Varying an antibody Fv against a bacterial DM2 domain-containing protein

The target was a bacterial DM2 domain-containing protein, represented by a sequence that may cover only one domain of it. The site combined nonpolar side chains on helices with loops rich in lysine and arginine. All structures and binding outcomes described here came from computation, and none was measured in an experiment.

Target sequence: MAETKKKTDGLNRPVQPSPELGAVVGTKPLTRAEVVSAMWAYIKKNSLQDPANKRDILADAKLAKVFGKDKVTMFEMNKLISPHLKPVG

Starting antibody Fv: VH: QVQLVQSGAEVKKPGASVKVSCKASGYFFSKFFINWVRQAPGQGLEWMGWIEPIADATDYAQKVQGRVTMTADTSTSTAYMDLRSLRSDDTAVYYCARRYDDGGMKVLDVWGQGTTVTVSS VL: DIVMTQTPLSLSVTPGQPASISCKSSQSLVDSDGDTYLYWYLQKPGQPPQLLIYEVSNRASGVPDRFSGSGSGTDFTLKISRVEAEDVGIYYCMQGLDERLTFGQGTKVEIK

Residues are numbered sequentially along each chain, not by an antibody scheme. Those marked heavy or light belong to the antibody, and the rest to the target.

In the starting model, heavy F33 and heavy W50 covered target M74 and F75, while heavy I54 and heavy A55 rested against W40. Heavy D56 and heavy D59 formed salt bridges with K54 and R55, respectively. CDR-H3 and the region around CDR-L2 met the target's N-terminal stretch. Each trial was made on, and compared with, the best design so far, called the parent sequence.

Trial 1, light S61→Y in CDR-L2, left predicted binding about the same. The serine had made a backbone-to-backbone hydrogen bond with target E3, whereas the tyrosine only grazed M1. A large ring offers more surface to bury, but it found little to lie against here, and the lost hydrogen bond had no evident cost. The mutation was not kept.

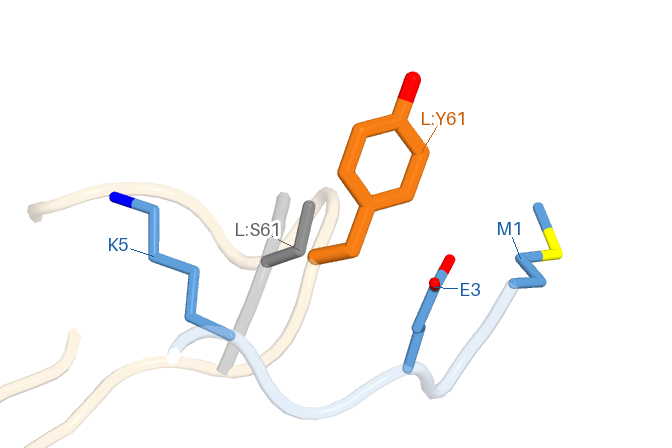
Light S61→Y near target M1, E3 and K5, with the old side chain in gray, the new one in orange and target residues in blue. These views use one predicted model apiece and draw its polar contacts as dashes; some don't hold up in repeat predictions, and the text doesn't count them.

Trial 2 introduced heavy A57→Q/D59→R in CDR-H2 and was predicted to destabilize the complex. The alanine had fitted against target K54, R55 and M74, and the aspartate had paired with R55. The variant could not be placed reliably, so its contacts were unknown. Arginine facing arginine would plausibly repel, and glutamine might crowd the alanine's space, but the two effects were not separated. The parent sequence stood.

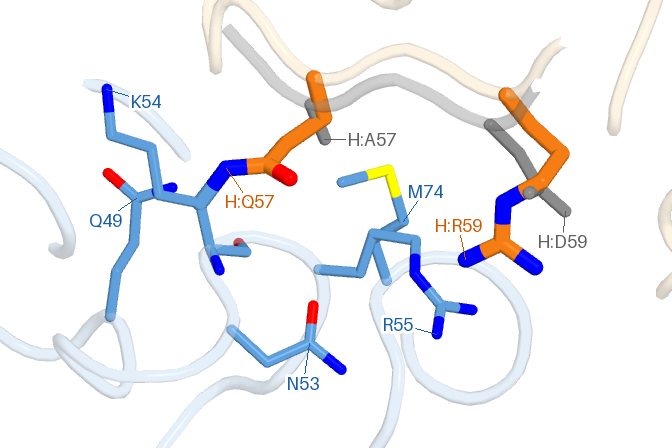
Heavy A57→Q/D59→R with target Q49, N53, K54, R55 and M74.

With heavy M105→L in CDR-H3, trial 3 came out level in the prediction. Methionine had lain along target K6 and K7, while the branched leucine held no consistent contact. Elsewhere, light E99 gained a salt bridge with R55. The loss and gain may have cancelled, or both may have mattered little. Methionine stayed.

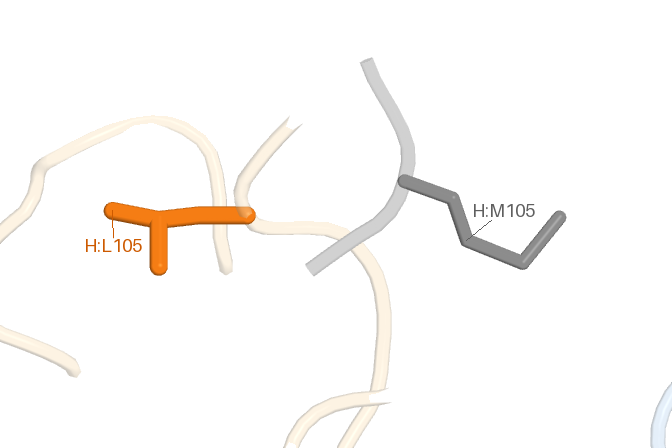
Heavy M105→L, with the old binder laid onto the new pose and no target residue near enough to draw.

Trial 4, light A60→F in CDR-L2, was expected neither to help nor to hurt. The alanine had touched target A2, but the pose shifted and the phenylalanine found no lasting partner. Extra hydrophobic surface generally pays only when it becomes buried against something, and this mutation was set aside.

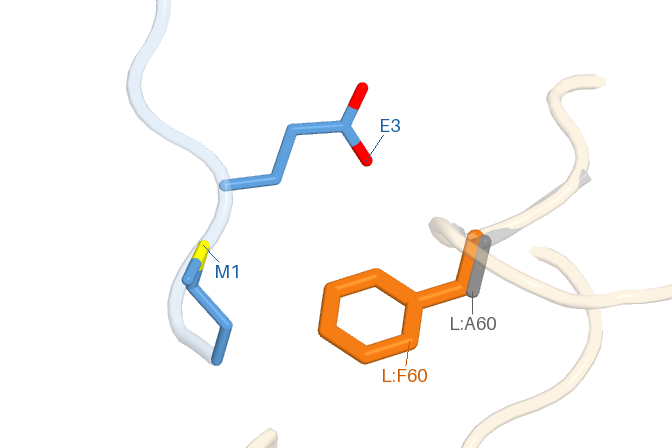
Light A60→F near target M1 and E3, with the old binder laid onto the new pose.

In trial 5, light S61→V made no appreciable difference to predicted affinity and was not retained. Valine brushed target A2 and E3 in place of the serine's backbone hydrogen bond. Small polar, aromatic and branched side chains had now performed alike here, suggesting that little depended on this position.

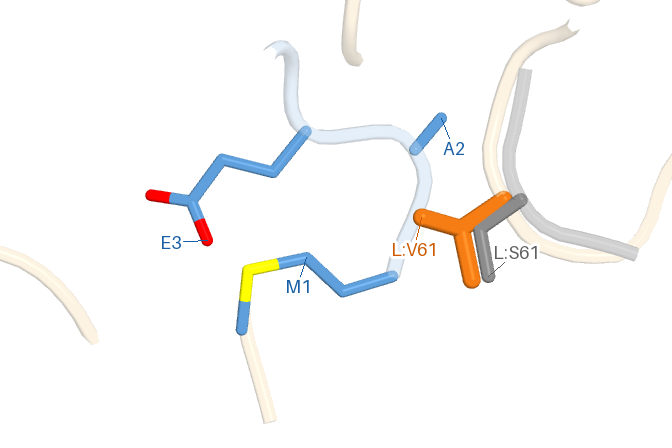
Light S61→V beside target M1, A2 and E3, with the old binder overlaid on the new pose.

Trial 6 made the framework mutation light Y54→W, and the prediction hardly moved. Tyrosine had rested on target T4 and K6, and the larger tryptophan lay against E3 instead. The N-terminal stretch seemed to accept different contacts without favoring any, as a flexible segment might. The starting design remained the parent sequence.

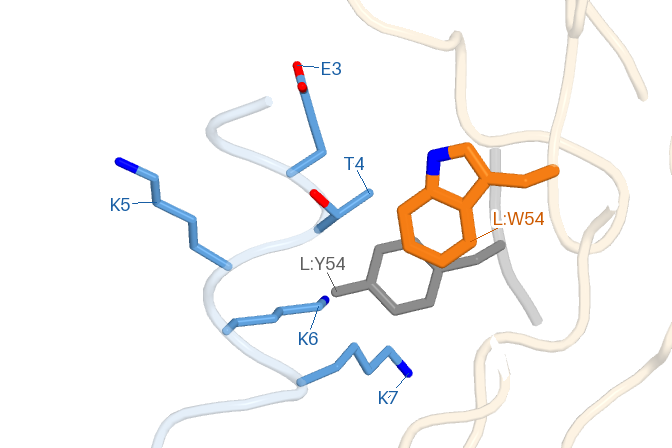
Light Y54→W alongside target E3, T4, K5, K6 and K7.

Heavy E52→L/A55→Y, both in CDR-H2, came out behind in the prediction for trial 7 and was dropped. The glutamate had contacted target M74, while the alanine had sat against W40 and hydrogen-bonded through its backbone to Q49. No dependable pose emerged for the variant. Tyrosine may have been too large for the alanine's place, although the leucine could also have been responsible.

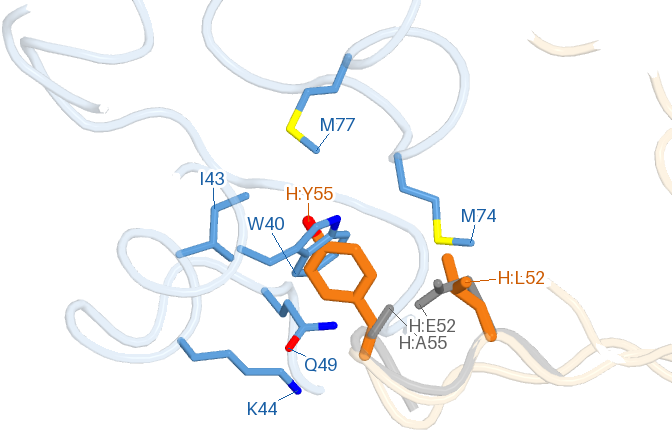
Heavy E52→L/A55→Y laid onto the earlier design's pose, with target residues including W40, Q49 and M74.

Trial 8, heavy K31→I in CDR-H1, was expected to enhance affinity greatly. Lysine had scarcely reached target A33, but isoleucine nestled against A33, V36 and S37. This helical patch of small, uncharged side chains probably suited a compact hydrophobic residue better than a long, charged one. The pose also shifted, bringing heavy F32 against L11 and giving heavy D102 a backbone hydrogen bond to R32, so the benefit may have extended beyond the mutated position. This variant became the parent sequence.

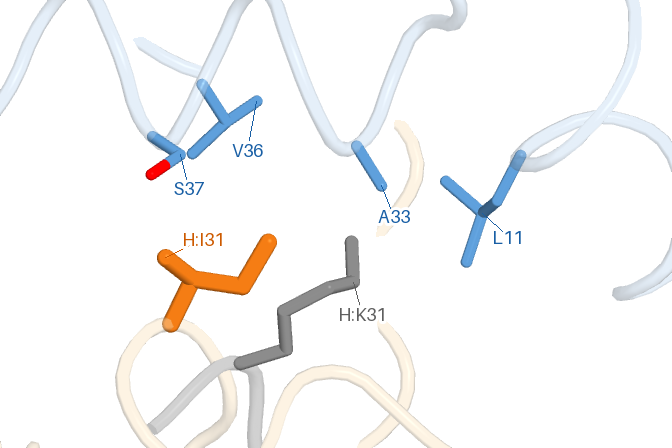
Heavy K31→I with target L11, A33, V36 and S37.

Trial 9 combined heavy D102→S/light N58→D and was expected to hurt binding. In CDR-H3, the backbone hydrogen bond to target R32 gave way to a faint contact between serine and K7. In CDR-L2, the new aspartate formed a salt bridge with K6, where asparagine had only skimmed E3. As the pose moved, heavy M105 reached T4 and heavy W50 lost M74. Gains along the N-terminal stretch apparently failed to repay losses on the helices, and neither mutation was kept.

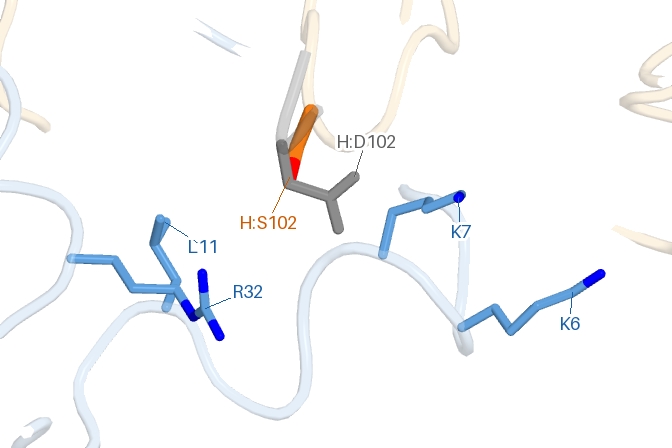
Heavy D102→S with target K6, K7, L11 and R32.

In trial 10, heavy I31→F was predicted to destabilize the complex severely. Isoleucine had fitted against target A33, V36 and S37, whereas the phenylalanine variant had no trustworthy placement. Both residues are hydrophobic, so the difference probably lay in size and shape, with the rigid ring too bulky for this patch. Isoleucine was retained.

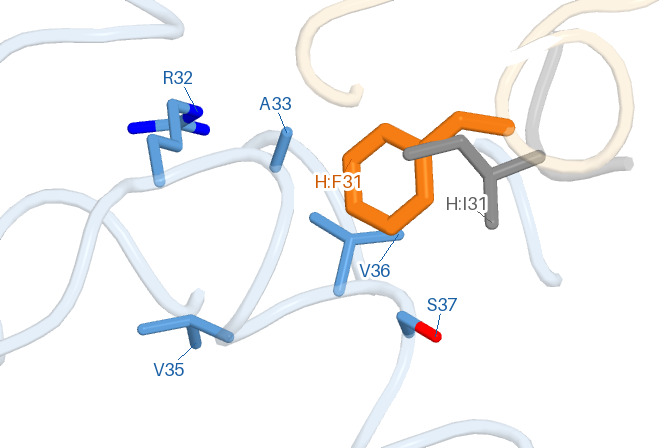
Heavy I31→F laid onto the earlier design's pose, near target R32, A33, V35, V36 and S37.

Trial 11, heavy I54→D/Y100→T, fell far behind in the prediction. The aspartate in CDR-H2 still touched target W40 and replaced a backbone hydrogen bond to K44 with a salt bridge. In CDR-H3, tyrosine had covered T8 and L11 and hydrogen-bonded to the backbone of K7, while threonine hardly reached L11. The pose shifted, and heavy D102 exchanged its backbone hydrogen bond to R32 for a salt bridge. Charged groups must shed water to pair, so the new bridges may have been poor compensation for lost nonpolar surface. The parent sequence was unchanged.

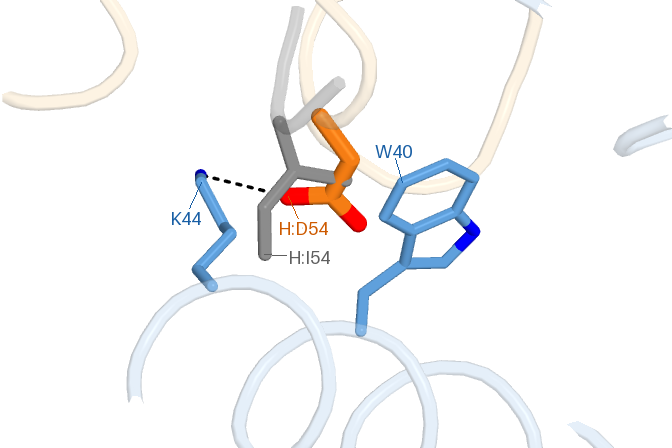
Heavy I54→D beside target W40 and K44.

Heavy R98→G, at the base of CDR-H3, was expected to reduce affinity in trial 12 and was discarded. Arginine had made only marginal contact with target T8, and glycine made none that persisted. Other losses appeared at a distance: heavy I31 left S37, heavy F32 left L11, and heavy D102 lost its hydrogen bond to R32. The arginine may have supported the surrounding loops in a way that flexible glycine could not.

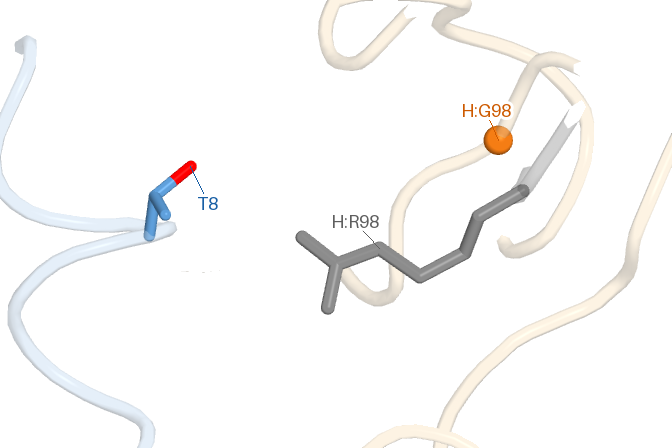
Heavy R98→G near target T8.

Trial 13 paired heavy I31→V/light E99→K, and predicted affinity dropped sharply. The isoleucine had covered target A33, V36 and S37, and the CDR-L3 glutamate had leaned on F75. The variant's pose was too uncertain to interpret. Valine is one carbon smaller than isoleucine, and lysine brought positive charge toward an already basic site, so either could have contributed. Both were rejected.

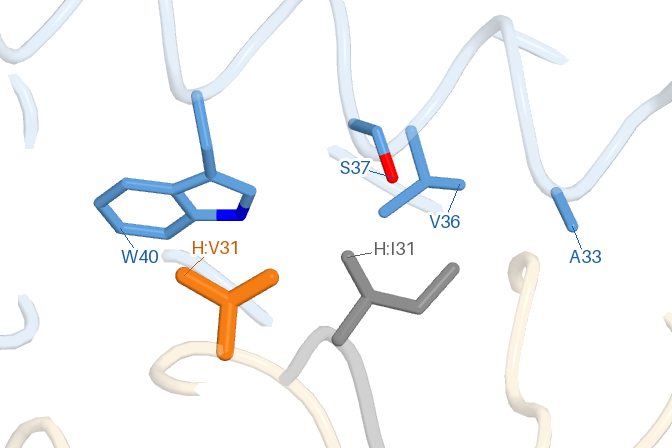
Heavy I31→V with target A33, V36, S37 and W40.

In trial 14, heavy F28→T/A57→S came out behind the parent sequence in the prediction and was not carried forward. The CDR-H1 phenylalanine had lain across target A33 and E34, but threonine merely grazed S37. In CDR-H2, serine kept the alanine's contact with M74 and touched R55 instead of K54. Losing the ring's coverage of the helix was a plausible cause, though a cost from the more polar serine could not be excluded.

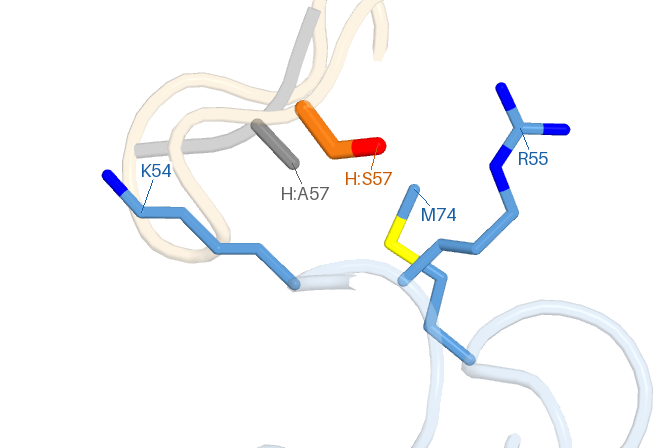
Heavy A57→S among target K54, R55 and M74.

Trial 15, heavy E52→N/M105→V, was predicted to stabilize the complex. Asparagine lay against target M74 as glutamate had, and neither methionine nor valine at heavy position 105 held a steady contact. The gains were hydrogen bonds elsewhere, from the backbone of heavy D56 to K54, from the backbone of heavy D101 to N78, and from heavy K106 to the backbone of F75. A shorter, neutral residue may have sat more comfortably beside M74, or valine may have altered the shape of CDR-H3. Neither could be credited alone, and both entered the parent sequence.

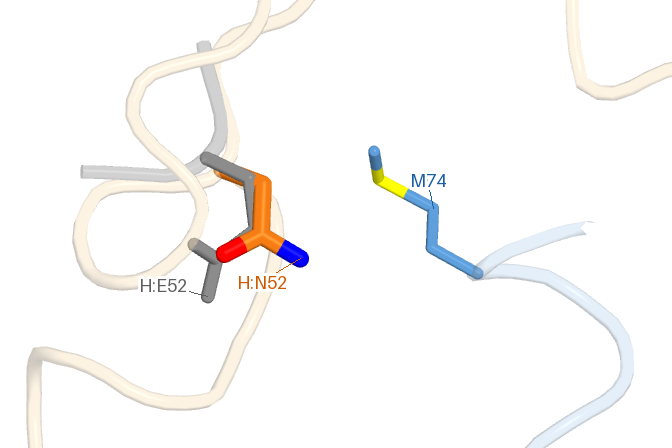
Heavy E52→N next to target M74.

Heavy F33→T in CDR-H1, the mutation of trial 16, was expected to help binding and was carried forward. Phenylalanine had pressed against target M74 and F75, whereas threonine only brushed F75. The hydrogen bonds from the heavy D56 backbone to K54 and from heavy K106 to F75 also disappeared. These contacts did not explain the improvement, and relief of crowding was only a possibility.

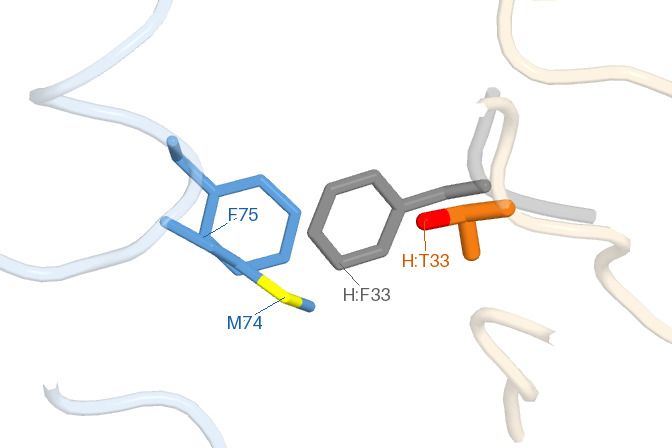
Heavy F33→T with target M74 and F75.

Trial 17, light S61→Q, finished about even with the parent sequence in the prediction and was not adopted. Serine by now had just a glancing contact with target K7, and in a shifted pose glutamine had no stable partner. This matched the indifference to tyrosine and valine at the same position.

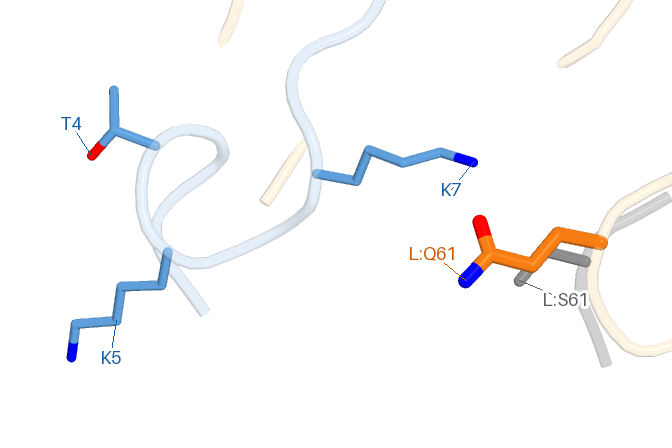
Light S61→Q near target T4, K5 and K7.

The best design was the one from trial 16, carrying heavy K31→I/F33→T/E52→N/M105→V with an unchanged light chain. It came out far ahead of the start in the prediction, and its interface was modelled with confidence.

Final antibody Fv: VH: QVQLVQSGAEVKKPGASVKVSCKASGYFFSIFTINWVRQAPGQGLEWMGWINPIADATDYAQKVQGRVTMTADTSTSTAYMDLRSLRSDDTAVYYCARRYDDGGVKVLDVWGQGTTVTVSS VL: DIVMTQTPLSLSVTPGQPASISCKSSQSLVDSDGDTYLYWYLQKPGQPPQLLIYEVSNRASGVPDRFSGSGSGTDFTLKISRVEAEDVGIYYCMQGLDERLTFGQGTKVEIK

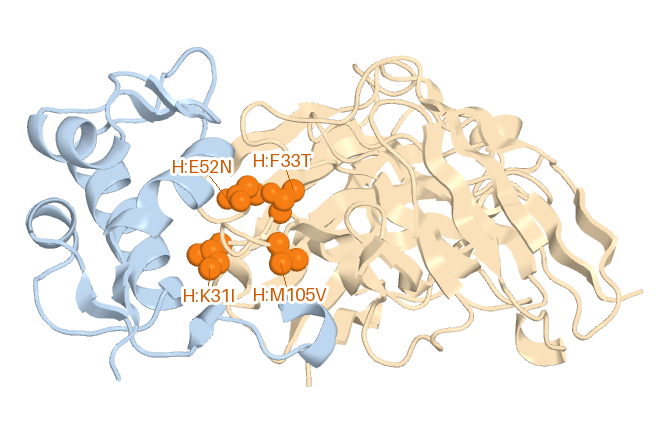
The whole final complex, with the target in pale blue, the antibody in pale orange and the side chains that differ from the start as orange spheres.

Against this target, the predictions favored well-fitted nonpolar contact with the helices. The clearest preference was for isoleucine at heavy 31, against A33 and V36, where lysine and phenylalanine both fared far worse. In the final model, heavy F28 covered A33 and S37, heavy F32 and heavy Y100 met L11, heavy I54 and heavy A55 lay on W40, and heavy W50 spanned R55, M74 and F75. Beside M74 and F75, threonine was preferred to phenylalanine at heavy 33, and asparagine at heavy 52 was favored in combination with valine at heavy 105.

Around those contacts, the favored design answered the target's positive charge with acidic side chains. Heavy D56 paired with K54, heavy D59 with R55, and light D31, D33 and D35 with K79, although those light-chain positions were never varied. Heavy D101, heavy D102 and light Y37 hydrogen-bonded to N78, R32 and K79, respectively.

The predictions disfavored glycine at heavy 98. They also disfavored paired mutations that reversed the charge at heavy 59 or light 99, enlarged the alanines at heavy 55 or 57, or put small polar residues at heavy 28, 54, 100 or 102, though individual effects within those pairs remained unresolved. Larger side chains at light 54, 60 and 61, facing the target's N-terminal stretch, brought no predicted benefit.